The surface of the target that the binder covers joins the exposed edge of a β-sheet to the face of a neighboring helix, with a loop near the C-terminus at one side. The target is an Imm70 family immunity protein from Pseudomonadota, possibly one domain of it, and the binder is a 63-residue minibinder. All structures and binding effects described here are computed, and none has been measured.

Target sequence: MTIALKQENVITEIGPGGILHSLCSTIAYRLESGKWGEKYPLIMNGLYQGMLGQKDAGLALAEMQAIKEGLSQLKLDQVIWDIENPLQLPPWGLNVGGDLKNIDSYYVTTSGRNLVNEIIDNLESLKEFGGTLEIISYDGRPPVL

Starting binder: NIEEIEEKFEERMEKLAKRGLSKKSRRRVRYFFEKAIKKGRYNFEIVVRKDGKVIEYIRFSIV

Predicted structure:
């Protein structure tokens, strides 16, 4: 199943839901002392489990920028694949490229874009143009052009 | 060839306007396109929905 960020008429593809779950599991375990949403509730509870409106965009952006900084201080072996199973390794391992130094750059969308940066871009757009930002599933198939 | 991609994007923006996509929605689409150009390699996708149904799907690949 492929998931995406949806902001009104714009879709930003992420990929398998496990990638986003791992990102959020790493945030909760490493940056929130295992207490989901305690430090970054707009990202962890708002976006991941619901939706964000324009009124929350500025604070959510600040949360995500702090998350990006925190992830940049973490080594690749600190990735949490699933907060319910913290010792479980990702299916494709920890070494996915020669340029990867920290967890900020570890999470990549199906199209090869930095997932953390895509979330930040979507929050900036939400702040600028309004509407809602939410996570959707694609039913597994994008439209053919 | 960035110039060809930009030219094709402007053609699609005109089509979106003729299909009734609001000015705000078109500005949002342009924002993401300009970010993709600035960042280099980027697959850009937009789904245009009306009445809960997908009515158009736009994809660009930027290398």
């Amino acid at each position: 199943m492929t998931i995406a960020l949806k902001q009104e008429n714009v879709i930003t593809e992420i990929g398998p839901g496990g990638i986003l779950h791992s990102l959020c599991s790493t945030i909760a375990y490493r940056l929130e002392s295992g207490k989901w949403g305690e430090k970054y509730p707009l990202i962890m509870n708002g976006l991941y489990q619901g939706m964000l409106g324009q009124k929350d965009a500025g604070l959510a952006l600040a949360e995500m920028q702090a998350i990006k900084e925190g992830l940049s201080q973490l080594k690749l072996d600190q990735v949490i694949w699933d907060i319910e199973n913290p010792l479980q390794l990702p299916p494709w391992g920890l070494n996915v490229g020669g340029d990867l130094k920290n967890i900020d750059s570890y999470y990549v969308t199906t199209s090869g874009r930095n997932l953390v940066n895509e979330i930040i871009d979507n929050l900036e757009s939400l702040k600028e143009f309004g509407g809602t930002l939410e996570i959707i599933s694609y039913d597994g198939r994008p439209p053919v052009l | 060839n960035i110039e060809e991609i930009e030219e094709k994007f402007e053609e699609r923006m005109e089509k979106l306007a003729k299909r009734g996509l609001s000015k705000k929605s078109r500005r949002r689409v342009r924002y993401f396109f300009e970010k993709a150009i600035k960042k280099g390699r980027y697959n850009f996708e937009i789904v245009v929905r009306k009445d809960g149904k997908v009515i158009e799907y736009i994809r660009f690949s930027i290398v």

The binder's second helix lies along the target's helix, from D121 to F129, while its first strand runs beside the target's N9, V10 and I11. Its second strand reaches the target's P142 and P143. Each variant is made from the best design so far and compared with it.

The first variant, K39R in the binder's second helix, ranks higher. Lysine forms a salt bridge with the target's D121; arginine preserves it and also rests against the target's N117. The longer side chain, with its flat guanidinium group, probably covers more of the helix without giving up the charge pairing. R39 is carried forward.

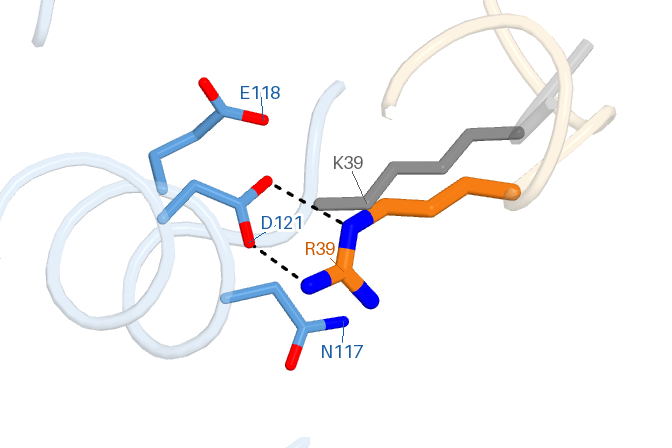
Close-up of K39R with target residues N117, E118 and D121, with the old side chain in gray, the new one in orange and the target's residues in blue. In every panel, a dashed line is a polar contact in that particular model; a bond that most other predictions lack is treated as absent in the text.

R49V, in the first strand, comes out ahead in the prediction. Both residues make backbone hydrogen bonds to the target's N9 and lie against its I11, but valine also packs against N9. A β-branched side chain favors strand geometry and may steady this pairing. Elsewhere, binder R39 gains a hydrogen bond to the target's N117. V49 is kept.

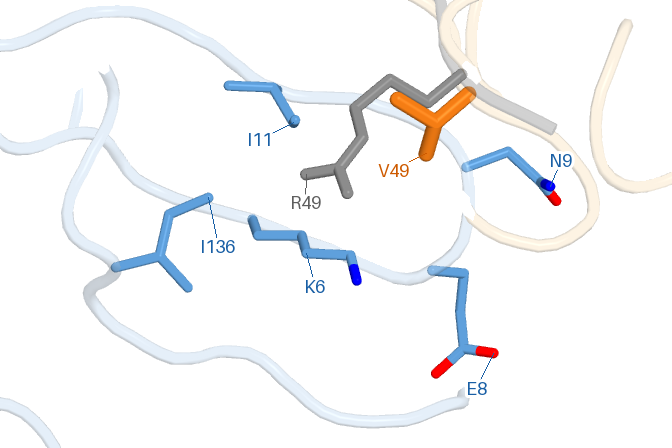
Close-up of R49V with target residues K6, E8, N9, I11 and I136.

With V29R in the second helix, the design ranks far lower. Valine only grazes the target's V10, and the arginine variant cannot be placed on the target with confidence, so there are no new contacts to interpret. A long, charged side chain may disrupt the binder's own packing here. Valine stays.

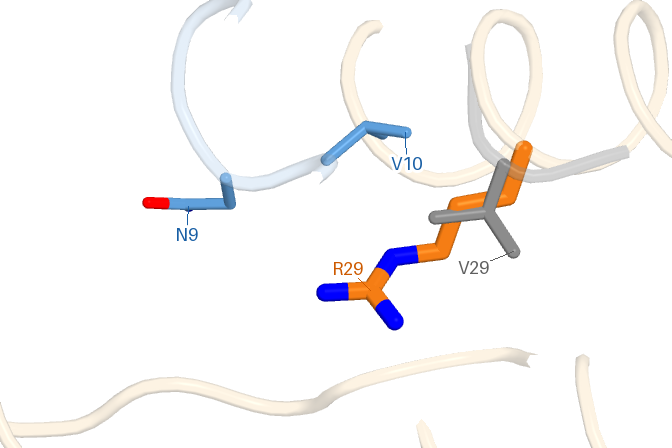
Close-up of V29R with target residues N9 and V10.

Y31F in the second helix and V47I in the first strand together rank better. Phenylalanine gives up tyrosine's hydrogen bond to the target's E124 but still lies across E124, S125 and F129. Isoleucine retains valine's backbone pairing with the target's I11 and adds packing against I11, Y138 and P143. That extra nonpolar contact is a plausible source of the gain, though the two effects cannot be separated. Both replacements are carried forward.

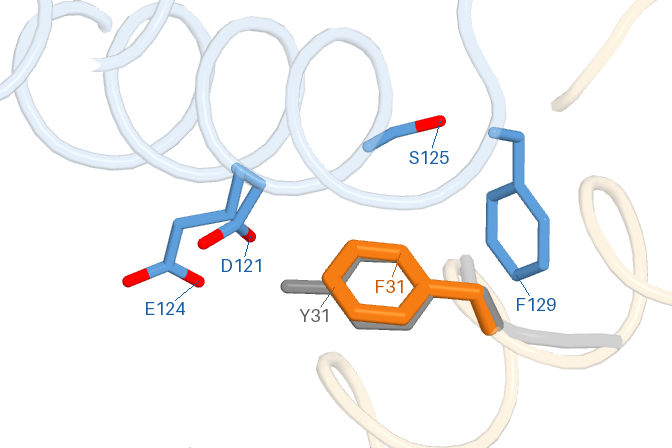
Close-up of Y31F with target residues D121, E124, S125 and F129.

The variant combining F31Y and R39S, both in the second helix, comes out behind. Tyrosine restores the hydrogen bond to the target's E124, but serine is too short to maintain arginine's contacts with the target's N117 and D121. The salt bridge from binder R27 to target E128 also disappears. The regained hydrogen bond apparently cannot offset these losses, and neither replacement is kept.

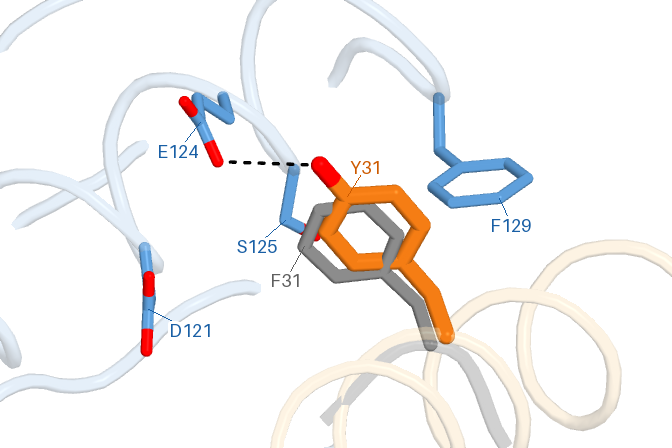
Close-up of F31Y with target residues D121, E124, S125 and F129.

R27E, earlier in the same helix, leaves the ranking about where it is. Reversing the charge removes a salt bridge to the target's E128, yet glutamate leans on the target's F129 as arginine does. The ion pair seems to be worth little, as is common where water competes for both charges. R27 remains.

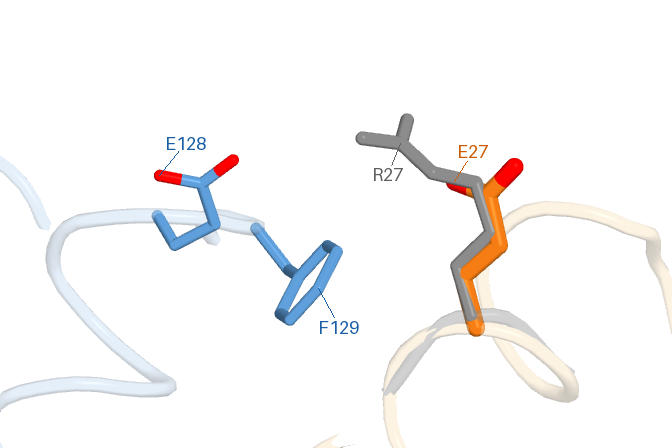
Close-up of R27E with target residues E128 and F129.

F32L with K38E, both in the second helix, also ranks about level. Phenylalanine spans the target's V10, T12, D121, N122 and S125, whereas leucine reaches only D121. Neither residue at binder position 38 has a lasting contact with the target. The contacts do not explain why so much packing can be lost at no clear cost. The best design so far is unchanged.

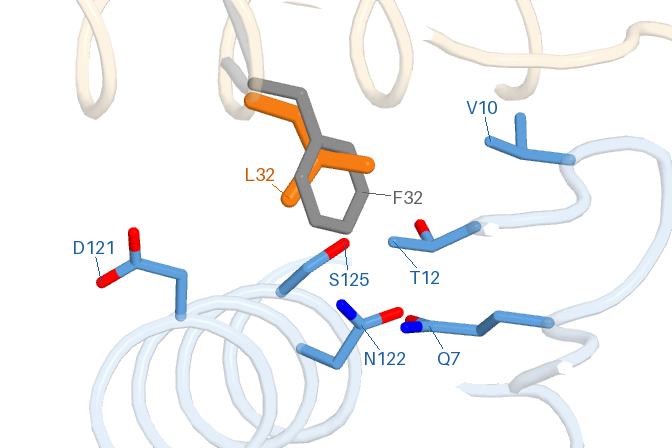
Close-up of F32L with target residues Q7, V10, T12, D121, N122 and S125.

Three replacements, L21M in a loop, K24M in the second helix and V49A in the first strand, are together expected to hurt greatly. The methionines preserve their predecessors' packing, against the target's N9 and F129 respectively. Alanine holds on to the backbone pairing with N9 but loses valine's further hydrogen bond to it and the packing against N9 and I11. Binder R28 also loses a hydrogen bond to target S125. V49A is the likeliest cause, although it is not tested alone. All three are dropped.

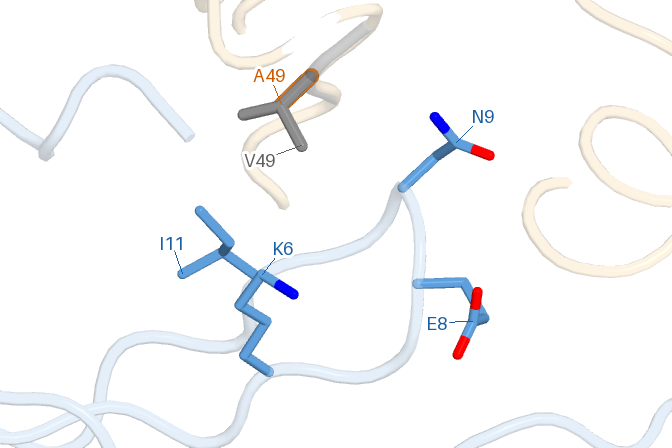
Close-up of V49A with target residues K6, E8, N9 and I11.

K38E by itself makes no appreciable difference to the ranking and is not adopted. Neither lysine nor glutamate engages the target steadily from this helix position. The result suggests that F32L is also roughly neutral in the earlier pair, with no large effect hidden by its partner.

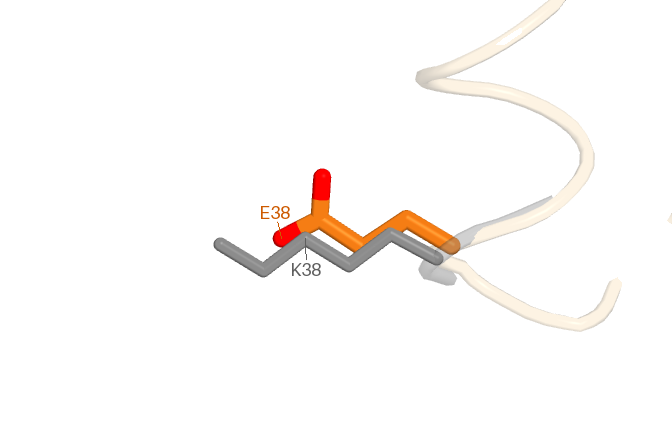
Close-up of K38E, with no target residue near enough to be drawn.

V48L, in the first strand, ranks worse. Valine scarcely meets the target's N9, while leucine packs against its V10; meanwhile binder K35 loses its salt bridge to target D121. That bridge also vanishes with the neutral K38E, so it is a weak explanation. Leucine may instead fit the strand or the binder's core less well. V48 is retained.

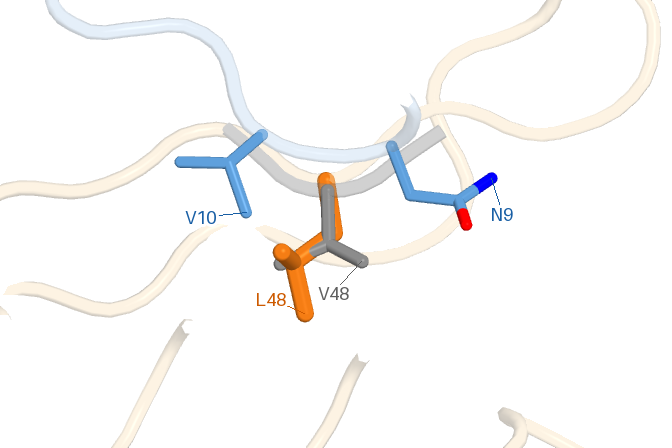
Close-up of V48L with target residues N9 and V10.

Pairing F44P with V48M in the same strand puts the design far behind in the prediction. Old and new residues alike only brush the target, at R113 and N9 respectively. The losses appear elsewhere: binder R39 and N43 lose hydrogen bonds to target N117 and the S111 backbone, and binder I46 leaves target V10. Proline lacks an amide hydrogen and could distort the strand, though methionine may share the blame. Both are discarded.

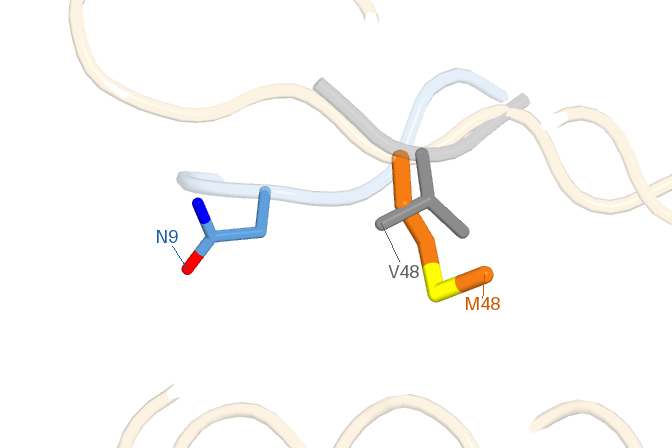
Close-up of V48M with target residue N9.

K35D in the second helix, made with V54L in the second strand, ranks much lower. Lysine bridges to the target's D121 and E124, and aspartate puts a negative charge beside both. Binder R39 loses its hold on target N117 and gains a salt bridge to E124. At position 54, packing merely shifts from the target's P143 to P142. Charge repulsion is the more likely cause, and neither change is kept.

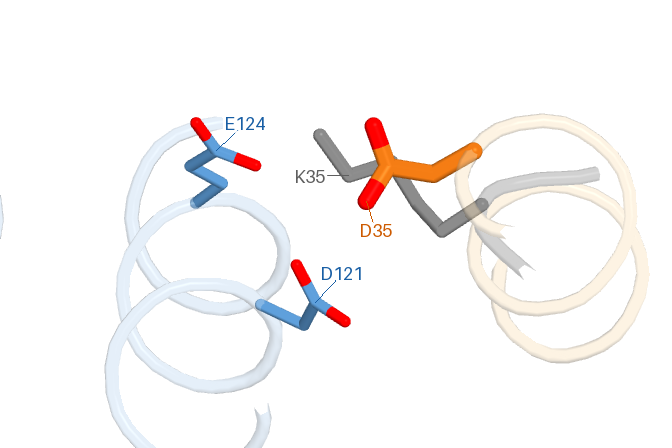
Close-up of K35D with target residues D121 and E124.

N43V in the first strand and F60L in the second are jointly expected to help. Asparagine makes hydrogen bonds involving the target's S111 and R113, which valine only just reaches. Position 60 has no steady target contact with either side chain. Binder R39 gains packing against target D121, and binder I47 against target P142. The direct contacts do not account for the improvement, which might reflect a better-formed binder sheet. Both replacements are carried forward.

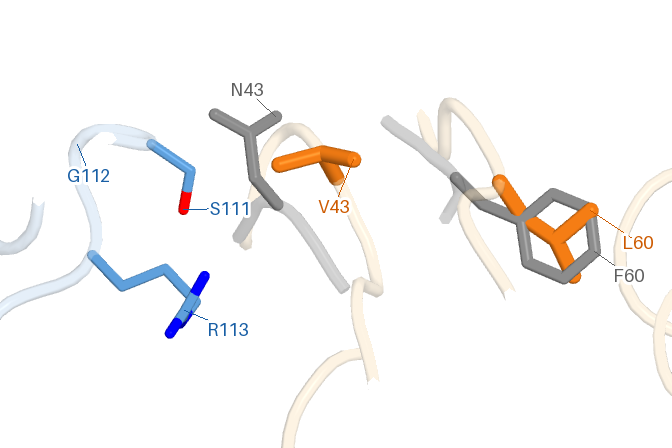
Close-up of the N43V and F60L variant with target residues S111, G112 and R113.

A variant with E7R in the first helix, F32L in the second and R41A in the following loop ranks higher. Binder position 7 makes no lasting target contact before or after, and leucine again trades phenylalanine's broad packing for the target's D121 alone. Alanine forfeits arginine's salt bridges to the target's E118 and D121, but still rests on the target's R113 without bringing a like charge to it. Binder V43 gains a backbone hydrogen bond to R113, and binder E45 a salt bridge to target R141. Relief of repulsion may contribute, but no single replacement can be credited. All three are kept.

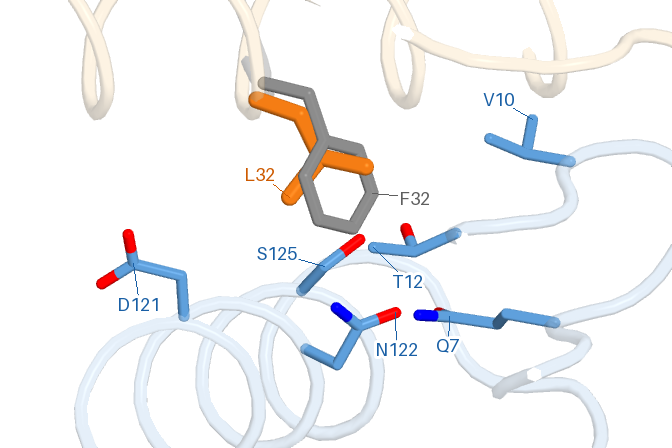
Close-up of F32L with target residues Q7, V10, T12, D121, N122 and S125.

F44L, in the first strand, comes out behind. Both side chains make only glancing contact with the target's R113, yet binder I46 loses its packing against target V10, and binder E45 comes near the like charge of target E13. I46 loses the same contact in the variant containing F44P, suggesting that the aromatic ring helps position the strand. F44 stays.

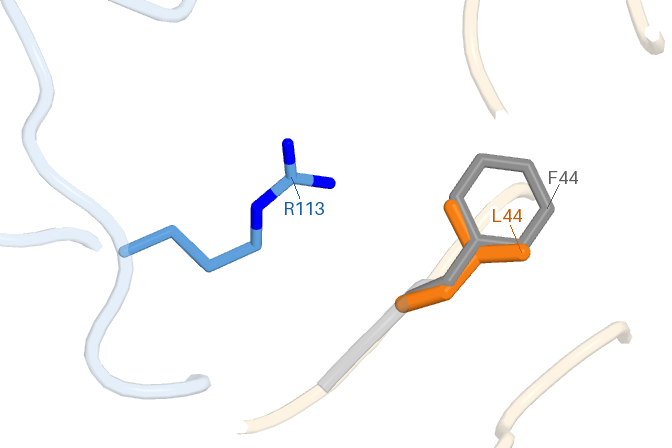
Close-up of F44L with target residue R113.

For I46Y, further along that strand, the prediction is essentially unchanged. Tyrosine packs against the target's V10 as isoleucine does and adds a hydrogen bond to its R113. Binder E45, however, loses its contacts with target S111 and R141, so gains and losses may cancel. I46 is retained.

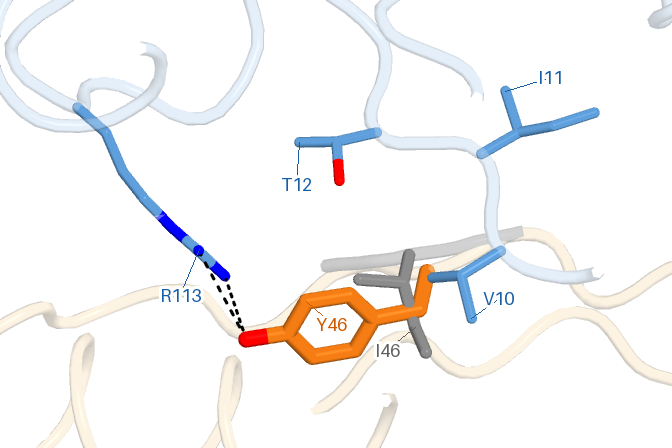
Close-up of I46Y with target residues V10, I11, T12 and R113.

The best design overall carries E7R, Y31F, F32L, K39R, R41A, N43V, V47I, R49V and F60L. It ranks far higher than the starting binder, and its interface is predicted with confidence.

Final binder: NIEEIERKFEERMEKLAKRGLSKKSRRRVRFLFEKAIKRGAYVFEIIVVKDGKVIEYIRLSIV

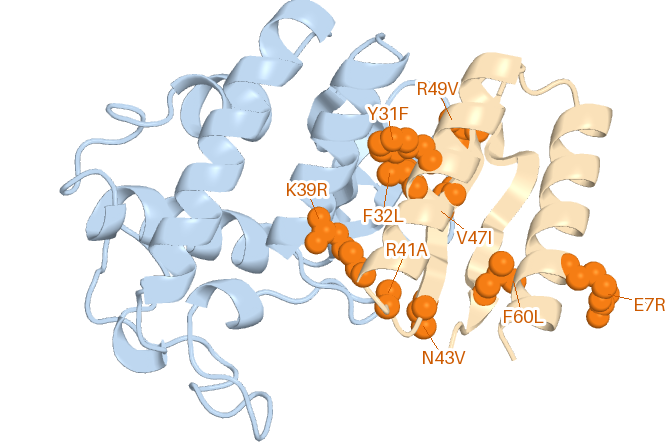
The whole final complex, with the target in pale blue, the binder in pale orange and the side chains that differ from the start as orange spheres.

Against this target, the predictions favor a binder strand that pairs with the backbone of the target's N9 and I11, with β-branched nonpolar side chains such as I47 and V49 covering I11 and the nearby C-terminal loop. Along the target's acidic helix they favor positive charge at binder positions 35 and 39, with arginine at 39 reaching both N117 and D121. An aromatic ring at binder position 31 covers the target's S125 and F129 and appears not to need a hydroxyl. Binder R28 contacts the target's Q7, E8 and F129 in both the starting and final designs, though it is never varied.

The predictions tolerate either charge at binder positions 27 and 38, leucine at 32 and tyrosine at 46, and they favor keeping V29, F44 and V48 despite their slight contact with the target. They disfavor arginine at 29 and leucine at 44 or 48. On the less certain evidence of combined replacements, they also argue against an acid at 35, very small side chains at 39 or 49, and proline within the pairing strand.